# Side-chain preferences of a minibinder for a *Neptunomonas* cyclic diguanosine monophosphate-binding protein

## The starting interface

The starting design was a helical, 78-residue minibinder that lay against a cyclic diguanosine monophosphate-binding protein from *Neptunomonas*, mainly through its third and fifth helices. Nothing was tested at the bench: all structures and binding effects were computed.

Target sequence: MDNPTLAQQNRRRFTRINFDAQCTLSSAENEWKVTLIDICLKGALIESHHDIVLSVSDQVALKIMLEGSDIVITMPARINHQLKHRFGFQAMSMELDDISHLRRLVELNLGDSVLLERELVQLYNT

Starting binder: MNKFEKAYELAKKGDEEKFKELLSKFKKEEILDAFLYLALKGFEEGLEEKVIEYFVDFAKENKNKELLVLIVEYTNFF

Predicted complex (target, then binder):
């Protein structure tokens, strides 16, 4: 359980997503403008100083507007954790158009393919 | 039902051979989108591990390195 964690932790620390992207968090009754801190294929981390109260049963959506384009990625999500003003979300099922945009966004923001190639060698040798 | 939904239903039934046969008819970029689409749907519905296993088997059989890269990226982020 501990052995792949060090490589994953190092890759997460070096994965930079440089976002001044506009991001909107919406629930059934509320909508907040929030700051996107990090994004991956399975979720997102946002920061907000609003008084946001969510439970794990709440179905929400993150709308991520990419600066310089008309592309909006909608990520249906549930809250996974909160620490102070940061909120972690786990992605739920997404529409295909959003999938294409998310995949490209994350791939463009992954910086170091060398770490990924080492993990591929692991997968192929199993 | 579209082909992505057909693939998902085959995974639900546990019919890996028909699942892989259907994927073989997808365009190259469609296979990458299909993986993420079906994996997230499977995560939501309790089928994620089976979807991942079927895509790994497909990628190995077809020597699809780009798909294997995407699967590794997906499994290593959470």
């Amino acid at each position: 359980m501990d052995n792949p964690t060090l490589a994953q932790q190092n890759r997460r620390r070096f994965t930079r997503i440089n976002f001044d992207a506009q991001c909107t968090l919406s629930s059934a009754e509320n909508e907040w403008k929030v700051t996107l801190i990090d994004i991956c294929l399975k979720g997102a981390l946002i920061e907000s100083h609003h008084d946001i109260v969510l439970s794990v049963s709440d179905q929400v959506a993150l709308k991520i507007m990419l600066e310089g384009s008309d592309i909006v990625i909608t990520m249906p999500a549930r809250i996974n954790h909160q620490l102070k003003h940061r909120f972690g979300f786990q992605a739920m099922s997404m529409e295909l158009d959003d999938i294409s945009h998310l995949r490209r966004l994350v791939e463009l923001n992954l910086g170091d393919s060398v770490l990924l190639e080492r993990e591929l060698v692991q997968l192929y040798n199993t | 039902m579209n082909k992505f939904e057909k693939a998902y239903e085959l995974a639900k039934k546990g019919d890996e051979e028909k699942f892989k046969e259907l994927l073989s008819k997808f365009k190259k970029e469609e296979i990458l989108d299909a993986f993420l689409y079906l994996a997230l749907k499977g995560f939501e519905e309790g089928l994620e591990e089976k979807v991942i296993e079927y895509f790994v088997d497909f990628a190995k059989e077809n020597k699809n390195k780009e798909l294997l890269v995407l699967i590794v990226e997906y499994t290593n982020f959470f």

Helix 3 covered target Met94, Leu96 and Ile99 and formed salt bridges with Arg103. Helix 5 met target Leu116, Leu120 and Leu123, and its end and the following tail reached the target's Cys40–Lys42 segment. Each trial altered the best binder so far, called the reference, and was compared with it.

## Position 74 and the Leu41–Lys42 loop

Trial 1, Tyr74Phe, removed the hydroxyl from a ring resting on target Leu41 and Lys42. The variant was predicted to bind much more weakly. Phenylalanine kept both partners, although binder Tyr37 left target Ile99 and Phe77 left target Cys40. The hydroxyl may have helped to seat the binder, but the contacts did not show how.

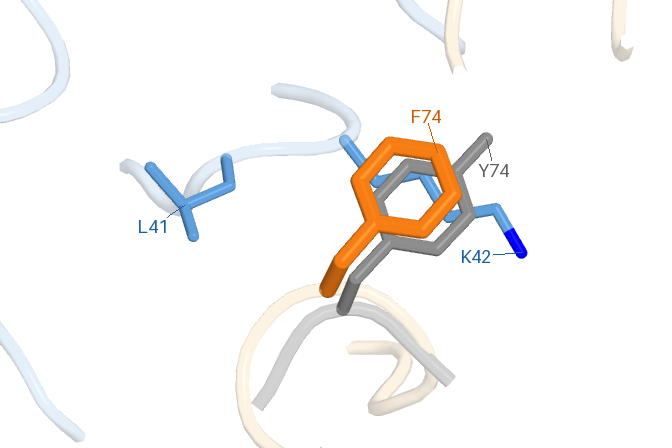
Tyr74Phe beside target Leu41 and Lys42, with the old side chain gray, the new one orange and target residues blue. The close-ups each come from a single predicted structure, whose polar contacts are dashed; the text goes by what most predictions agree on, which may be fewer bonds.

Trial 2 paired Tyr74Ala, at the same site, with Leu68Ile, where leucine had touched target Leu120, Leu123 and Tyr124. The pair ranked far worse. No reliable binding arrangement emerged, so loss of the ring was only a plausible cause.

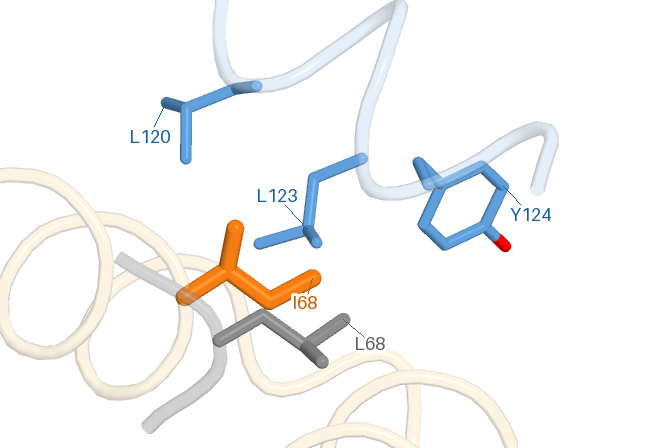
Leu68Ile with target Leu120, Leu123 and Tyr124.

In trial 3, Tyr74Trp alone enlarged the ring that faced target Leu41 and Lys42. Its predicted effect was strongly negative. The binder again could not be placed with confidence, leaving the reason unresolved and the starting design as the reference.

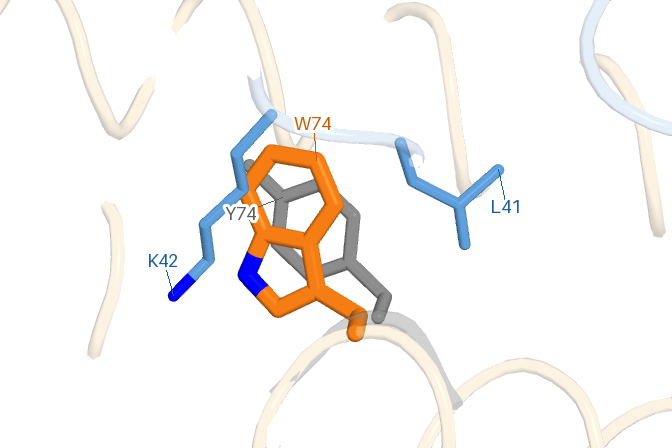
Tyr74Trp with target Leu41 and Lys42.

## Hydrophobic contacts of helices 1, 3 and 5

Trial 4 introduced Phe4Tyr in helix 1, where phenylalanine lay on target Leu96. This design was predicted to bind more tightly and became the reference. Tyrosine held the same contact; its hydroxyl perhaps suited a partly exposed position.

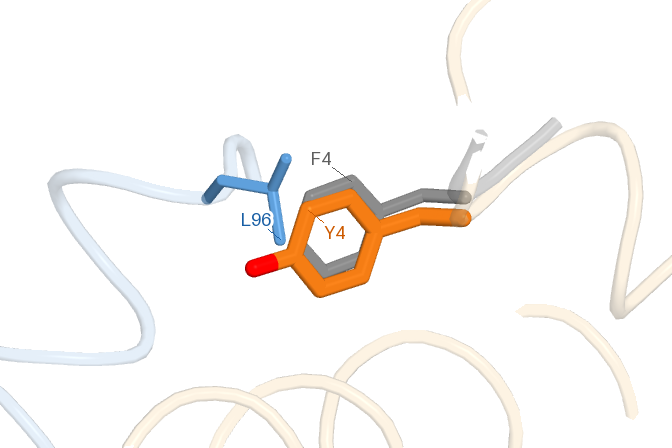
Phe4Tyr against target Leu96.

Trial 5 combined Phe43Ile and Glu73Leu, replacing residues that touched target Gln90 and Leu116, respectively. The combination was expected to help, and both substitutions were carried forward. Ile43 settled on target Met92, while Leu73 contacted target Leu110 and Leu116. Removing a charge from between leucines could explain the gain, although neither substitution was tried alone.

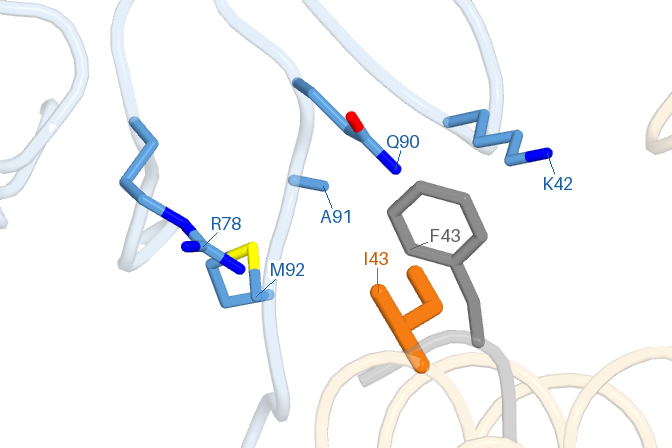
Phe43Ile among target Lys42, Gln90, Ala91 and Met92.

Trial 6 comprised Tyr4Val, Val69Asp and Leu70Ile. The original residues had contacted target Leu96, Leu120, and Leu41 with Arg103, in that order. The result ranked worse. Val4 and Asp69 had no stable partners, and Ile70 retained only Arg103. Shortening position 4 and placing a carboxylate near leucine probably both sacrificed hydrophobic packing.

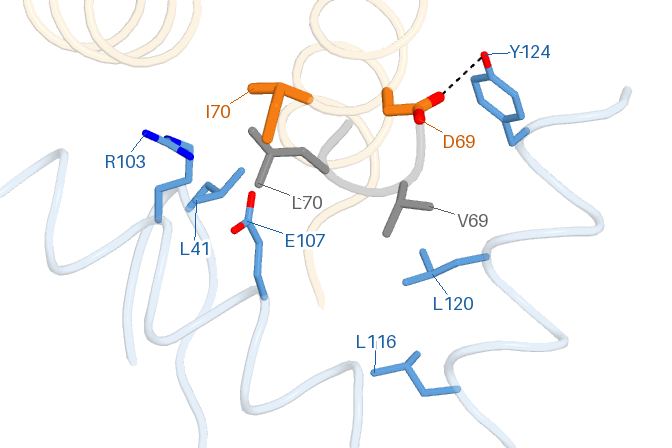
Leu70Ile and Val69Asp near target Leu41, Arg103, Leu116 and Leu120.

## The C-terminal tail and helix 3

Trial 7 made Ile43Tyr, Lys63Gly and Phe78Pro. Ile43 had touched target Met92, Lys63 had no regular partner, and Phe78 had lain on target Phe14, Lys42 and Gln90. The set was predicted to be neutral and was not kept. Tyr43 added target Gln90, whereas Pro78 disengaged, suggesting that the terminal ring was dispensable or its loss was offset.

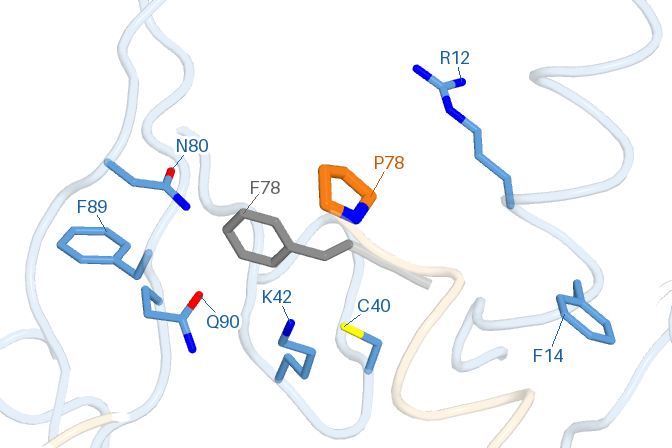
Phe78Pro near target Phe14, Cys40, Lys42 and Gln90.

In trial 8, Asn76Leu replaced a residue that grazed target Asn10, and Phe78Asn removed the same terminal ring. The ranking hardly moved, and the reference stood. Leu76 reached target Phe14 and Glu119, and Asn78 lay against target Arg11, as though the tail could exchange partners at little cost.

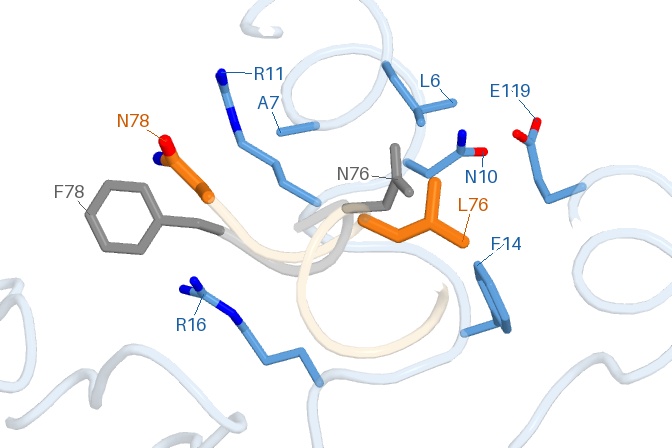
Phe78Asn and Asn76Leu near target Asn10, Arg11, Phe14 and Glu119.

Trial 9 brought together Glu29Gln, Glu44Arg and Lys60Gly. Glu29 had formed a salt bridge with target Arg103, Glu44 had contacted target Gln59 and Met92, and Lys60 had brushed target Tyr124. Binding was predicted to weaken. Arg44 kept both partners, but the salt bridge and the position 60 contact disappeared. A positive charge near target Arg78 may have been unfavorable, though the three effects could not be separated.

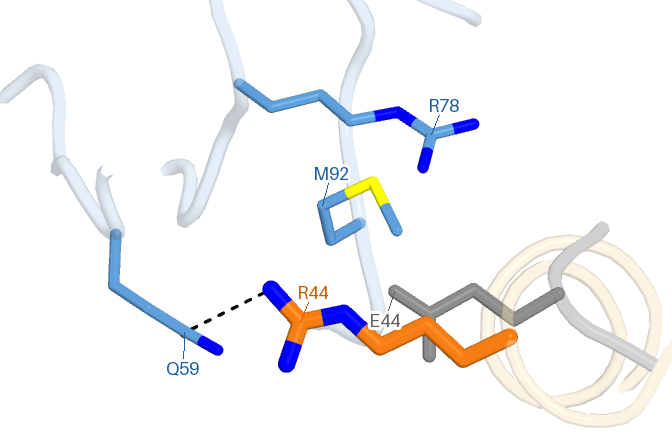
Glu44Arg with target Gln59, Arg78 and Met92.

Trial 10 joined Lys41Glu, at a marginal contact with target Ser93, to Phe77Leu, whose ring had rested on target Cys40. These were expected to hurt. Glu41 gained a hydrogen bond to Ser93, while Leu77 merely skimmed target Arg11. Losing the Cys40 contact may have outweighed that bond.

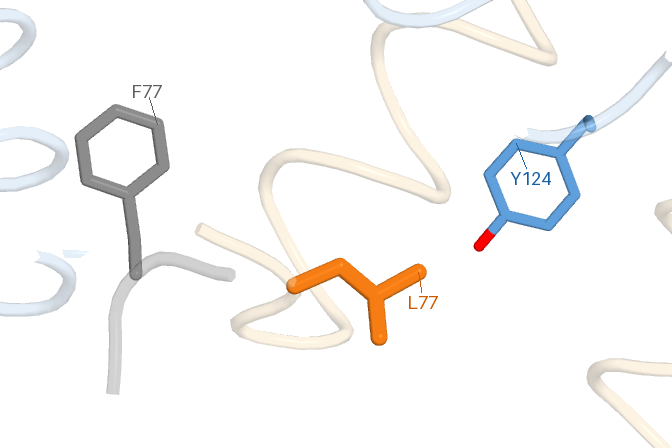
Phe77Leu and target Tyr124, with the old binder superposed on the new pose.

Trial 11 tested Glu29Ala, at the salt bridge to target Arg103, with Leu40Ile, where leucine touched target Ala91 and Met94. Predicted binding was essentially unchanged, so neither was adopted. Ile40 traded Met94 for target Met92, and Ala29 scarcely reached Arg103, implying that this salt bridge contributed little.

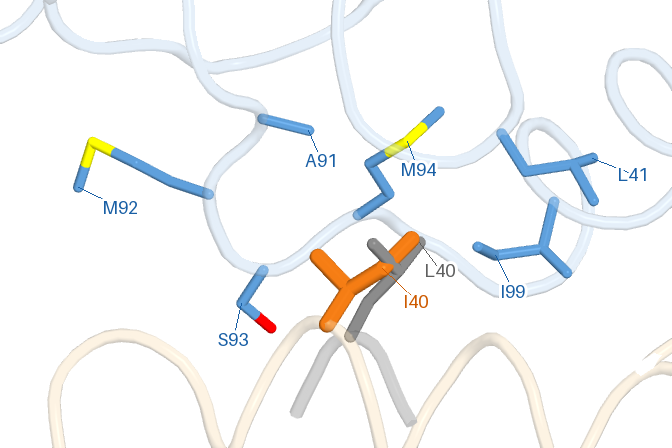
Leu40Ile among target Ala91, Met92 and Met94.

Trial 12 consisted of Glu17Lys, Leu36Ile and Thr75Lys. Only Leu36 had been in steady contact, with target Leu41, Ile99 and Arg103. The trio was predicted to be beneficial and entered the reference. Ile36 preserved those contacts, Lys17 stayed clear of the target and Lys75 grazed target Leu123. Binder Val56 and Ile71 now also packed against Leu123, and Phe78 met target Asp38. A subtly better seating was a possible explanation, but no single substitution could be credited.

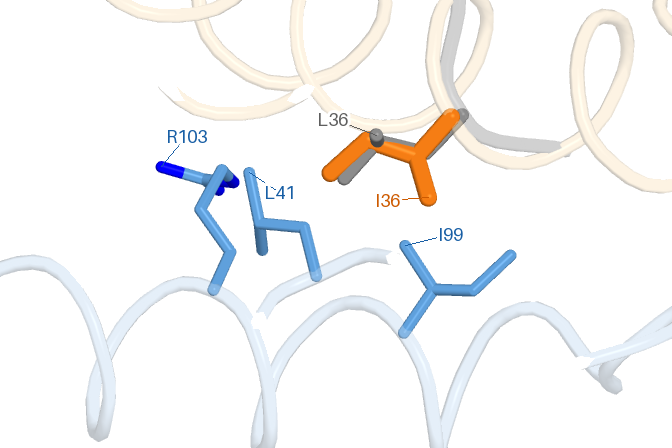
Leu36Ile against target Leu41, Ile99 and Arg103.

## Helix 5 and its neighbors

Trial 13 returned to Tyr74Trp, over target Leu41 and Lys42, adding Asn76Leu at a faint contact with target Glu119. It ranked level with the reference, which was retained. Trp74 kept both partners, and Leu76 spread over target Phe14, Leu115 and Glu119. Tryptophan could therefore fit here, in contrast to trial 3, perhaps because of Leu76 or the intervening substitutions.

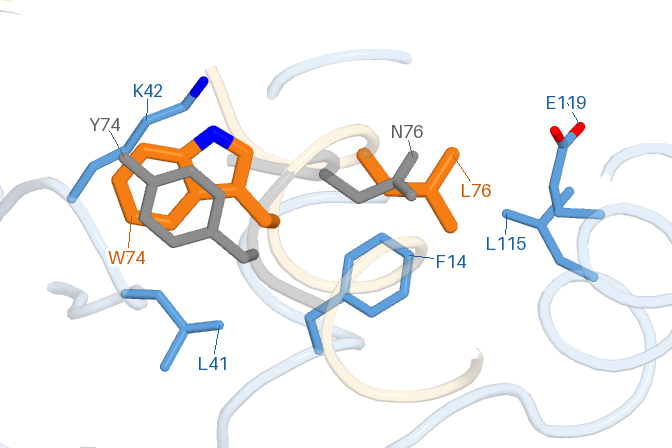
Asn76Leu and Tyr74Trp with target Phe14, Leu41, Lys42, Leu115 and Glu119.

Trial 14 repeated Tyr74Trp and Asn76Leu and added Leu73Ile, where leucine touched target Leu110. The predicted effect was negligible, and the reference remained. Ile73 contacted both Leu110 and target Leu41, and Leu76 extended to target Leu116. Either aliphatic isomer apparently suited position 73.

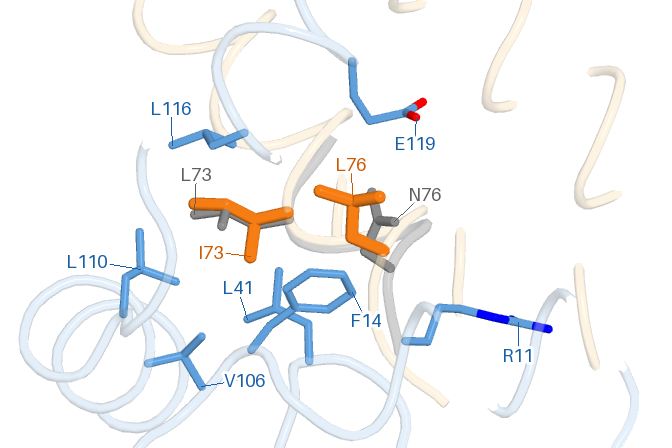
Asn76Leu and Leu73Ile near target Phe14, Leu41, Leu110, Leu116 and Glu119.

In trial 15, Glu48Leu replaced a salt-bridge partner of target Lys42, and Tyr74Glu replaced the ring on target Leu41 and Lys42. The variant was predicted to bind more weakly. Leu48 made no lasting contact, while Glu74 formed its own salt bridge to Lys42 but lost Leu41. Relocating the charge apparently did not compensate for the lost packing.

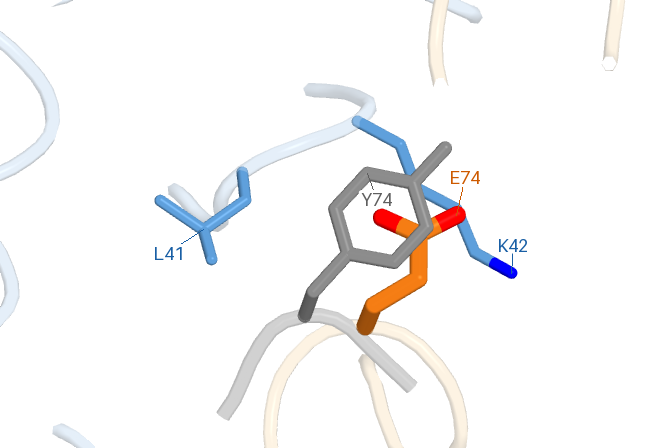
Tyr74Glu beside target Leu41 and Lys42.

Trial 16 coupled Tyr4His, on target Leu96, with Leu70Arg, where leucine had touched target Leu41 and Arg103. The predicted effect was negative. His4 stayed on Leu96. Arg70 paired with target Glu107 but left Leu41 and sat close to Arg103, which lost its salt bridge to binder Glu29. Repulsion and reduced hydrophobic contact were likely contributors.

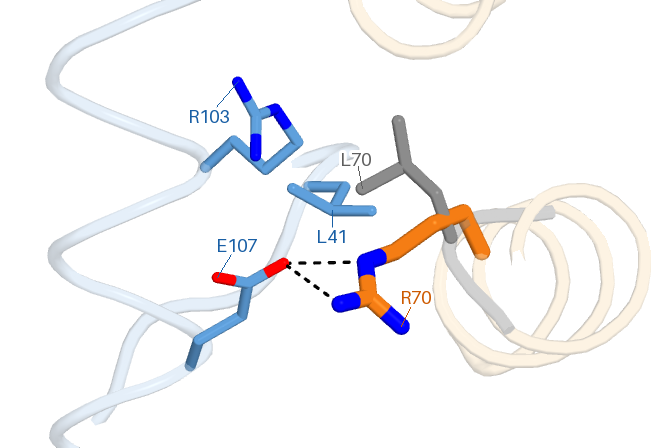
Leu70Arg among target Leu41, Arg103 and Glu107.

Trial 17 applied Glu29Asp, at the salt bridge to target Arg103, and Phe77Ser, where the ring lay on target Cys40 and Lys42. The pair was predicted to be neutral and was set aside. Asp29 fell short of a salt bridge, whereas Ser77 kept both partners and hydrogen-bonded to the backbone of target Leu41. Position 77 thus seemed not to need a ring if it stayed engaged with this segment.

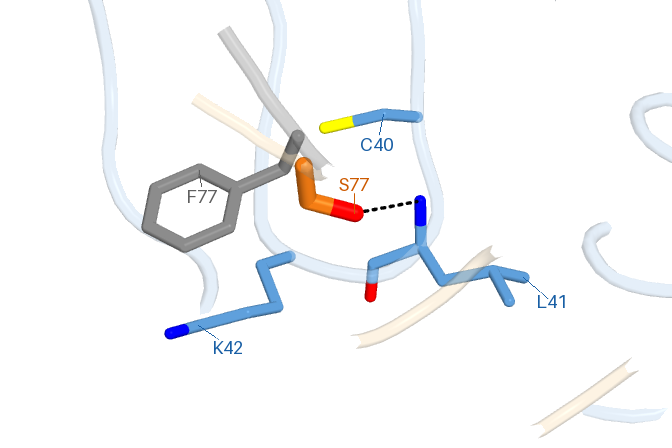
Phe77Ser with target Cys40, Leu41 and Lys42.

## The interface as a whole

The best design came from trial 12 and carried Phe4Tyr, Glu17Lys, Leu36Ile, Phe43Ile, Glu73Leu and Thr75Lys. It ranked far better than the start, and its interface was modelled with confidence.

Final binder: MNKYEKAYELAKKGDEKKFKELLSKFKKEEILDAFIYLALKGIEEGLEEKVIEYFVDFAKENKNKELLVLIVLYKNFF

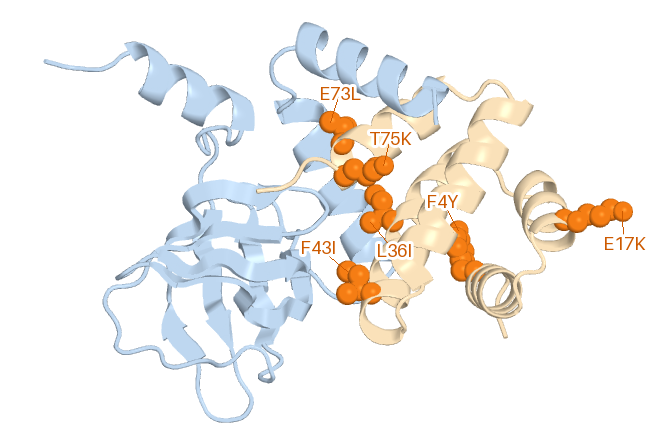
The final complex, with the target pale blue, the binder pale orange and side chains that differ from the start as orange spheres.

The predictions favored a largely hydrophobic interface, with tyrosine at binder position 4 over target Leu96 and at 74 over target Leu41 and Lys42. Tryptophan at 74 was tolerated only in a later background containing Leu76. Aliphatic residues suited positions 36, 40 and 70, facing target Leu41, Met94 and Ile99, and positions 56, 69, 71, 72 and 73, facing the target's leucines from 110 to 123. Binder Asp33, Glu44 and Glu48 complemented target Arg103, Arg78 and Lys42, while positions 29, 76 and 78 appeared permissive.

The predictions argued against phenylalanine at 74 and, on evidence from combined substitutions, against valine or histidine at 4, arginine at 44, and charges at 69, 70 or 74. They favored keeping hydrophobic cover on this target over exchanging it for a new salt bridge.